# Mutations in a nanobody designed against 6-O-methylguanine DNA methyltransferase

The target was 6-O-methylguanine DNA methyltransferase: MDNETKKDLDLQHSHWEKHWDHSKNPQSFFESPSNAVKIAAKQFKKKGNTKVLELGGGLGRDTLYLAKQGFQVHVLEYTEKGVQTIRDKAKAAGLIDSIIVIQHDVRESLPFEKDYFDYCFSHMLYCMAFTNKELEFLSQEIKRVLKQSAINVYTVRNTKDSMFGTGTHKGGNMYEIQGFIINFFDEIMIKRLSKGFELLEINEFEEGELPKRLYSVTLKKI

The starting nanobody, numbered sequentially like the target, was: QVQLVETGGGLVQPGGSLRLSCAASGFDIRRYATGWARQVPGKGLEWVSYIITKRSIYYQSSVKGRFTISRDNAKSTVYLQMNSLKPEDTAVYYCARAKPGAPRLENVDDADYWGQGTQVTVSS

In silico complex, binder last:
């Protein structure tokens, strides 16, 4: 039983609420869209009412980008601060009808019918403090809510990242760094989470000045 | 057909307790937010509580700490346990389901199906 990991994830809620409180971390409020979302969006074919599920929207930098590209975005965000910020940004940008924000913990079932979404996108969500069982459950829930042949794109920090192996070891590839728990991915983990999908692509890329080293994983529902 | 049927209303003294039940049929309650609104005499409809999952539960500030929403997926039933009841809790209580793809109940247009309501009266 992963009681210690479950406790760690519950403690992470307060860390993420503090991180998204822009009065304490104002730079995050103004972040531009990630290169990850720009690349993922090129893979998403837009037809009228194309629905994209975004997991872990944070303060909405990628959410707003997807909506501006013309997608209907359903974004799941765990923190109250993130949810409210995304709502405020959607209102200010005139995108209320294009962005549906839901406060939800993705360790639990996704509150959608099967075959509802055309695409799924997440940026550095899978590498949060999830157990392997929680990730496998999330992967199967994403499969359930995606339409046949739909694309899931996710990004994760990988074991080539310079922060891998630093901070406090929490088991496996998981480390606590500056109060945040990061589960660094290797290709074995990616293959495990590809059950029920065709694995189309694993790309390595960098983000930020450190840089963060990431995988971008593209899956097709079979 | 989607149906929501409320039971468990009644007359209770201040400080007492009631448990409301909402039996849902025609849909899988795991896919939706389901919750409770109330119509207080002389006032408009207000949201009381809704549940998405056991970790995603929301309460109006005036009932937080006194009311507990829960769900039994096997019985397709949502419950509202109401403790420490006050005269201002007197209302018709309605069960409602959120629209598909938008599992939240915060505005009047958020629900697509409603029950017929059950009366709760808190009086000496």
């Amino acid at each position: 039983m992963d009681n210690e990991t479950k406790k760690d994830l519950d403690l992470q809620h307060s860390h993420w609420e503090k991180h998204w409180d822009h009065s304490k971390n104002p730079q995050s409020f103004f972040e531009s869209p990630s290169n990850a979302v720009k690349i993922a969006a090129k893979q998403f074919k837009k037809k009228g009412n194309t629905k994209v599920l975004e997991l872990g929207g944070g303060l909405g930098r990628d959410t707003l980008y997807l909506a501006k590209q013309g997608f209907q975005v359903h974004v799941l965000e765990y923190t109250e601060k993130g949810v409210q910020t995304i709502r405020d940004k959607a209102k200010a940008a005139g995108l209320i009808d294009s962005i549906i924000v839901i406060q939800h913990d993705v360790r639990e079932s996704l509150p959608f019918e099967k075959d509802y979404f055309d695409y799924c996108f997440s940026h550095m969500l899978y590498c949060m403090a999830f157990t392997n069982k929680e990730l496998e459950f999330l992967s199967q829930e994403i499969k359930r809510v995606l339409k046949q042949s739909a694309i899931n794109v996710y990004t994760v920090r990988n074991t080539k990242d310079s922060m891998f192996g630093t901070g406090t070891h929490k088991g496996g590839n998981m480390y606590e760094i500056q109060g945040f728990i990061i589960n660094f991915f290797d290709e074995i983990m990616i293959k495990r989470l590809s059950k029920g999908f065709e694995l189309l692509e694993i790309n390595e890329f960098e983000e930020g000045e450190l840089p963060k080293r990431l995988y971008s994983v593209t899956l097709k529902k079979i | 057909q989607v149906q929501l049927v409320e039971t468990g209303g009644g007359l209770v003294q201040p400080g007492g307790s009631l448990r409301l039940s909402c039996a849902a049929s025609g849909f899988d309650i795991r896919r939706y937010a389901t919750g409770w609104a109330r119509q207080v005499p002389g006032k408009g409809l207000e949201w009381v509580s809704y549940i998405i999952t056991k970790r995603s539960i929301y309460y109006q500030s005036s009932v937080k700490g006194r009311f507990t929403i829960s769900r039994d997926n096997a019985k397709s039933t949502v419950y509202l346990q109401m403790n420490s009841l006050k005269p201002e809790d007197t209302a018709v209580y309605y069960c409602a389901r959120a629209k598909p793809g938008a599992p939240r109940l915060e505005n009047v247009d958020d629900a697509d199906y409603w029950g017929q309501g059950t009366q709760v009266t808190v009086s000496s």

Computation, not measurement, supplied every structure and every judgment of whether binding rose, fell or held.

(1) With T53->Y in CDR2, the binder was predicted to perform far below the starting design, which served as the template (the best design so far). The threonine had rested against target H104 and E108 and hydrogen-bonded to the latter. The mutant could not be placed reliably on the target, suggesting that a site suited to a small polar side chain had no room for an aromatic ring.

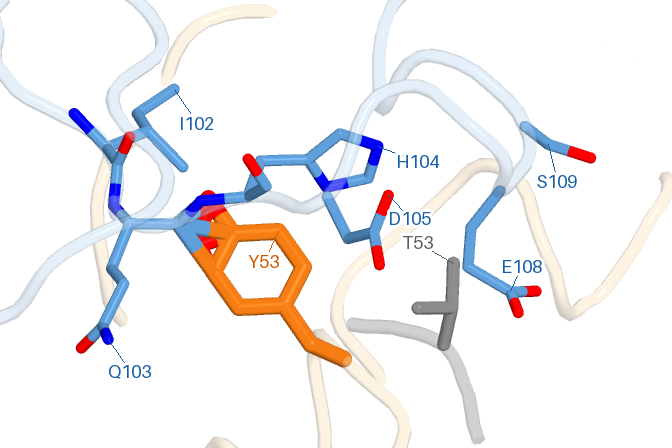
T53->Y, with the old side chain in gray, the new one in orange, and target residues including H104 and E108 in blue. Here and below, any dashes link polar atoms that lie close in one sampled model; some don't hold up in repeat predictions, and the text doesn't count them.

(2) The computed effect of P103->V in CDR3 on affinity was strongly detrimental. The proline had nestled against a hydrophobic patch formed by target I102, P111 and F112. Valine met target I100 and I102 instead, and the binder shifted. Although binder R31 and T53 found new hydrogen bonds, these apparently could not make up for the fit and rigidity of the proline ring.

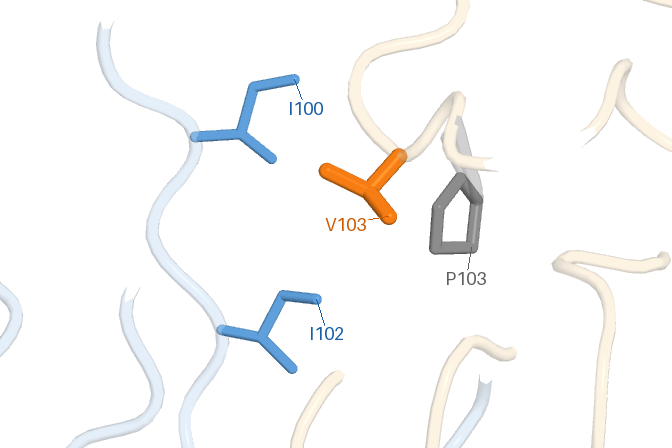
P103->V beside target I100 and I102, with the old binder superimposed on the new pose.

(3) Modeling suggested that, upon R55->D in CDR2, the binder lost much of its affinity. The arginine had formed salt bridges with target D10 and E108, despite lying near the positive K6 and R107. Aspartate lay against target Q103 in a shifted pose, and binder S56 and Y58 lost their hydrogen bonds to the target. Both its short reach and its negative charge probably suited the acidic partners poorly.

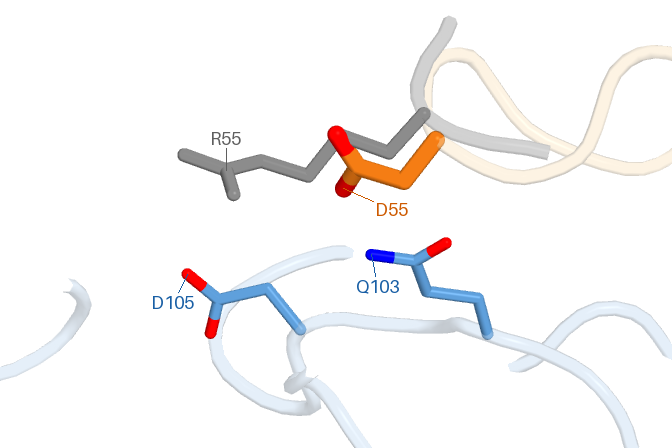
R55->D beside target Q103 and D105, with the old binder superimposed on the new pose.

(4) With R30->S in CDR1, predicted binding went down. The arginine had only grazed target S109, L110 and P111, and serine remained in faint contact with S109 and P111. So small a difference in contacts did not explain the loss.

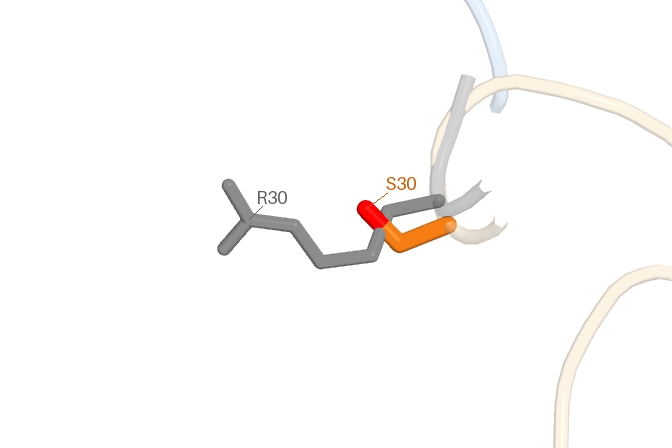
R30->S on the binder, with no target residue near enough to be drawn.

(5) Incorporating R31->Y in CDR1 was not expected to alter affinity appreciably. Like arginine, tyrosine lay against target F112, E113 and R144. The backbone hydrogen bond with target F112 disappeared, but so did a positive charge beside target R144, and the two effects may have offset each other. The template kept R31.

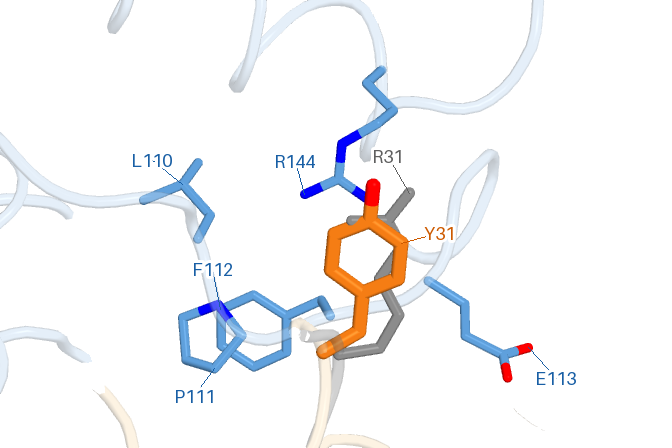
R31->Y among target residues including F112, E113 and R144.

(6) With R104->L in CDR3, the modeled binder held the target far less firmly. The arginine had hydrogen-bonded to the backbone of target V101 while sitting close to target R87. Leucine removed that pairing of like charges, yet no dependable binding mode emerged. The long polar side chain thus seemed to contribute more than any repulsion cost.

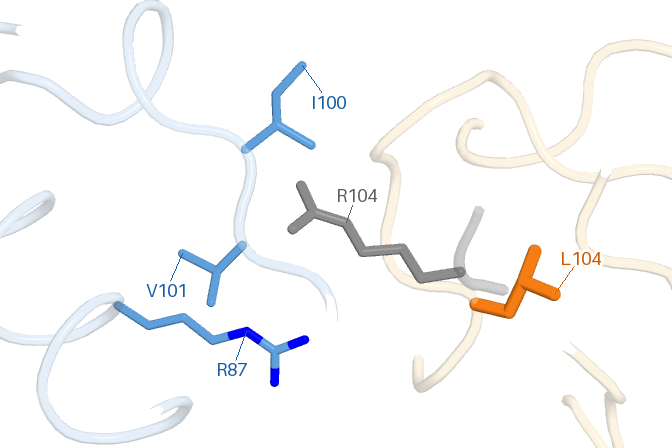
R104->L overlaid on the earlier pose, near target R87, I100 and V101.

(7) As long as R55->T was included, the binder was predicted to underperform the template by a wide margin. Threonine merely brushed target Q103, H104 and D105. The salt bridges to target D10 and E108 were gone, as was the hydrogen bond from binder S56 to target H104. Since a neutral residue also fared badly, charge reversal alone was unlikely to account for the aspartate result.

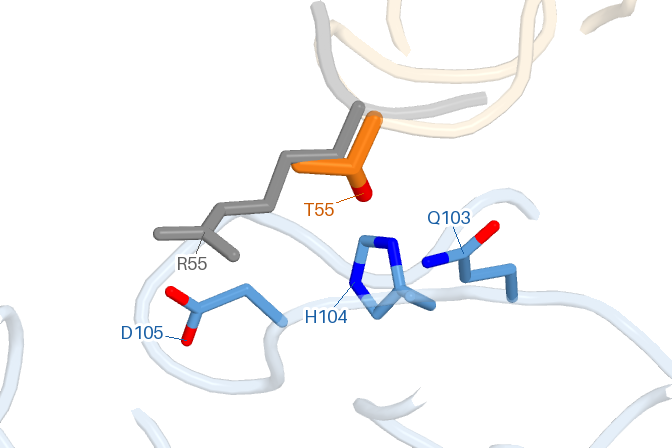
R55->T near target Q103, H104 and D105, with the old binder superimposed on the new pose.

(8) The predicted effect of Y58->H in CDR2 on affinity was beneficial, and this mutant became the template. The tyrosine had leaned on target Q103 and hydrogen-bonded to its backbone, whereas histidine kept the contact without the bond. The smaller polar ring may have fitted more comfortably, but the contacts offered no clear reason for the gain.

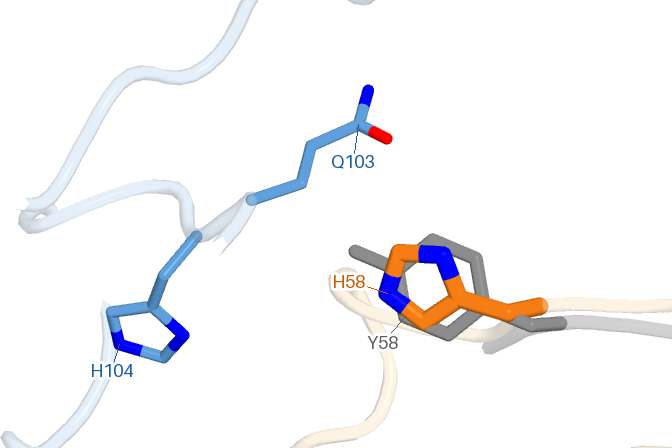
Y58->H beside target Q103 and H104.

(9) Upon G101->P in CDR3, modeling indicated a large loss of affinity relative to the new template. The glycine backbone had hydrogen-bonded to target H74, and the mutant yielded no trustworthy complex. Proline lacks an amide hydrogen and cannot adopt many conformations open to glycine, either of which could have disrupted this part of the loop.

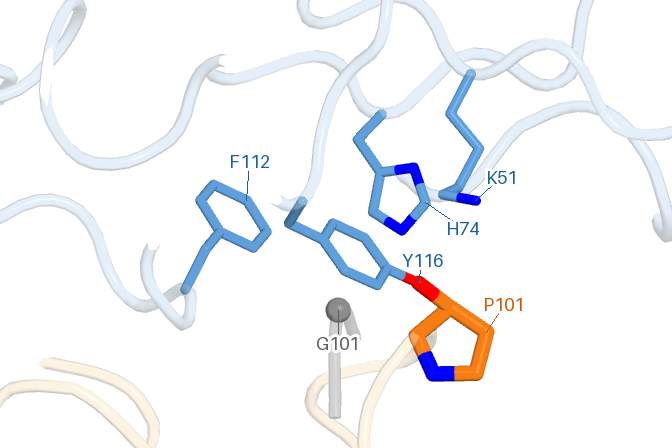
G101->P with target K51, H74, F112 and Y116.

(10) When I52->W was introduced into CDR2, computed binding went down sharply. The isoleucine had sat against target P111, part of the patch also touched by binder P103. With tryptophan, the position of the binder became uncertain. Both residues are hydrophobic, so the bulk of the indole was the likelier problem.

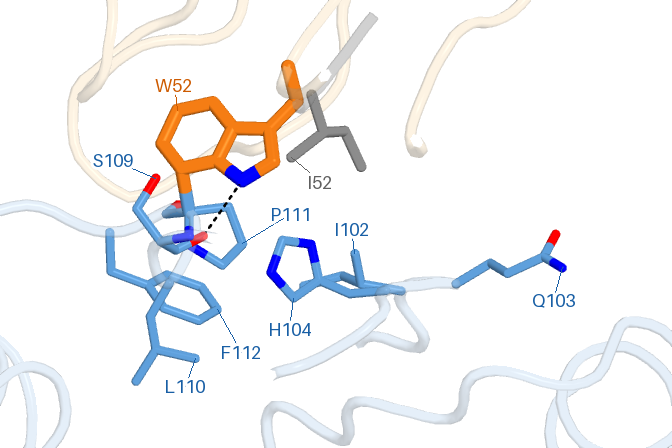
I52->W with target P111 and its neighbors, including I102, H104 and F112.

(11) Incorporating S56->R in CDR2 was predicted to reduce affinity severely. The serine had hydrogen-bonded to target H104, but no convincing bound arrangement was found with arginine. A long, charged side chain was probably hard to accommodate where a small hydroxyl had already reached the target.

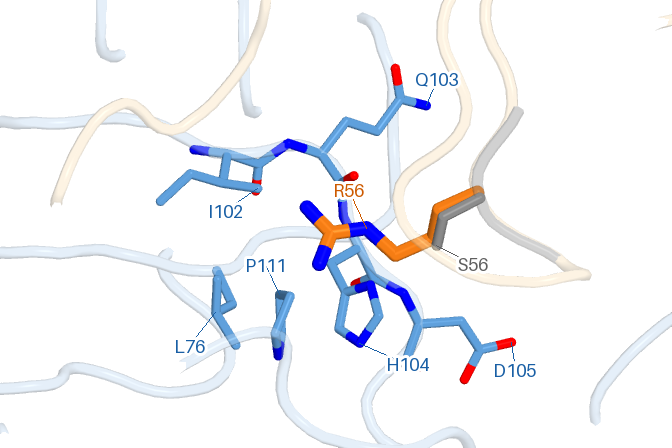
S56->R overlaid on the earlier pose, among target residues including Q103, H104 and D105.

(12) With S56->N, the binder was predicted to hold the target more firmly, and the mutation joined H58 in the template. Asparagine preserved the hydrogen bond to target H104 and also bonded to the backbone of target Q103. Its compact, neutral amide plausibly added polar contact without the crowding suspected for arginine. The gain came although binder T53 and K54 eased away from target H104 and E108, respectively, and binder R31 lost a salt bridge to target E141 present in the preceding template.

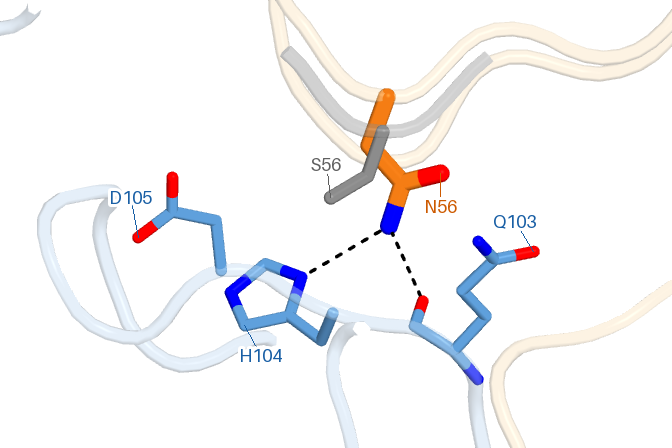
S56->N beside target Q103, H104 and D105.

(13) Carrying R55->G, the binder was expected to fall far short of the updated template. There, the arginine no longer showed its original salt bridges but still lay along target K6 and E108. Glycine removed the side chain altogether, and the complex could not be modeled with confidence. As with aspartate and threonine, lost reach and positive charge were plausible causes, perhaps compounded here by a looser loop.

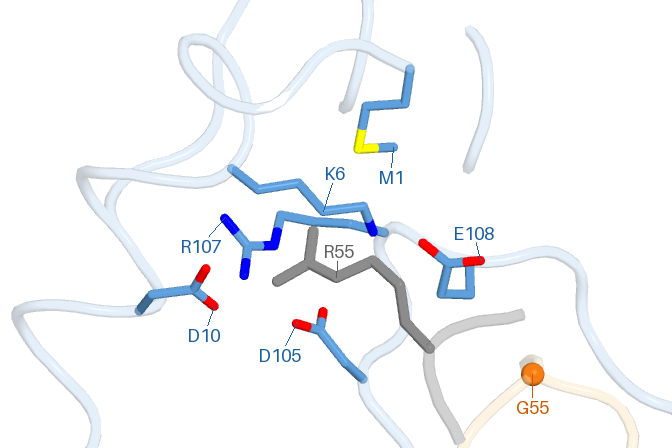
R55->G overlaid on the earlier pose, near target residues including K6, D10 and E108.

(14) The modeled effect of R104->S on affinity was highly detrimental. In this template, the arginine touched target I102 as well as bonding to the backbone of target V101. Serine, like leucine, left the binder without a well-defined placement. Neither a small polar residue nor a hydrophobic one had served, which pointed to a need for length and hydrogen-bonding ability together.

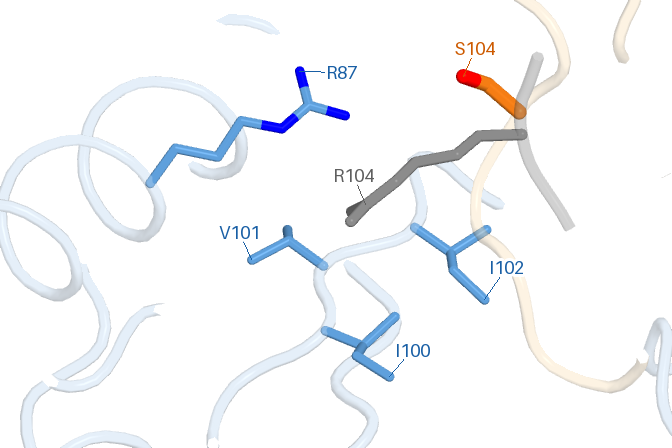
R104->S with target R87, I100, V101 and I102.

(15) Modeling suggested that, upon R55->K, the binder retained its affinity for the target. Lysine no longer lay against target K6, but it stayed in contact with target E108 and formed a salt bridge with it. Set beside aspartate, threonine and glycine, it implied that this position needed a long, positive side chain rather than arginine specifically. With no clear advantage to the change, the template kept R55.

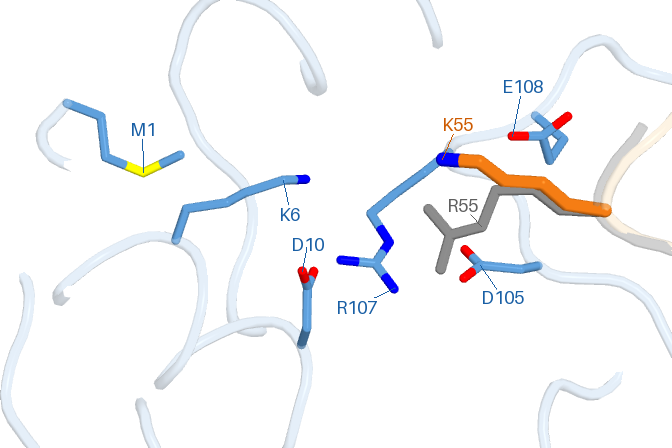
R55->K near target residues including K6, D10, R107 and E108.

(16) With A102->G in CDR3, predicted binding declined. The alanine had rested on target I100, which glycine scarcely reached, and binder R104 also lost its contact with target I102. The methyl group probably supplied hydrophobic contact while helping to steady the loop.

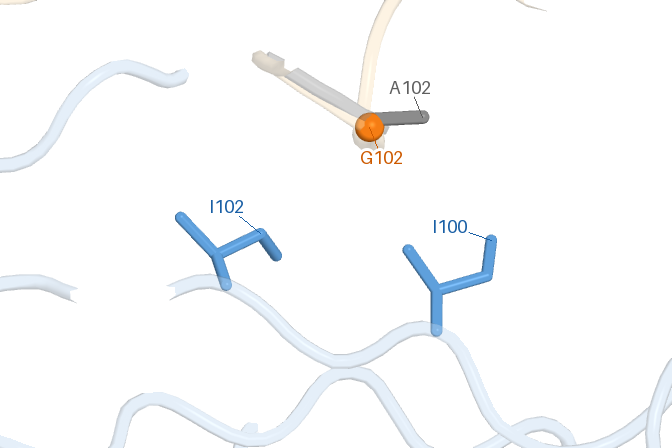
A102->G beside target I100 and I102.

The best design overall carried Y58->H/S56->N, had a confidently modeled interface, and was predicted to bind better than the starting nanobody: QVQLVETGGGLVQPGGSLRLSCAASGFDIRRYATGWARQVPGKGLEWVSYIITKRNIHYQSSVKGRFTISRDNAKSTVYLQMNSLKPEDTAVYYCARAKPGAPRLENVDDADYWGQGTQVTVSS

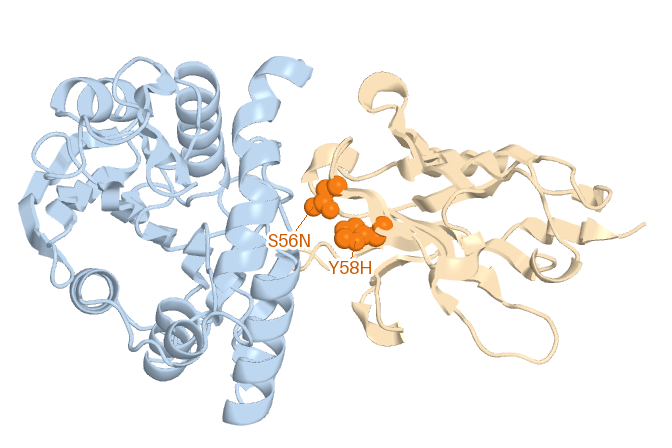
The final complex, with the target in pale blue, the binder in pale orange, and the side chains changed by Y58->H/S56->N as orange spheres.

Taken together, the predictions favored a binder whose CDR3 fitted closely against the target's I100–I102 strand and the adjoining P111 and F112. On the binder, this meant glycine at 101 for a backbone bond to target H74, alanine at 102 and proline at 103 for compact hydrophobic contact, and arginine at 104 to reach the target backbone. Binder Y32 and E106 also engaged the target, at E113 and R87 respectively, but were never varied.

In CDR2, the predictions favored the modestly sized I52 and T53, a long positive residue at 55 facing target E108, asparagine at 56 to bond with target Q103 and H104, and histidine at 58. In CDR1, they preferred arginine to serine at 30 and accepted either arginine or tyrosine at 31. They argued against much bulkier residues at binder positions 52, 53 and 56, shorter ones at 102 and 104, a short neutral or acidic one at 55, and either adding proline at 101 or removing it from 103.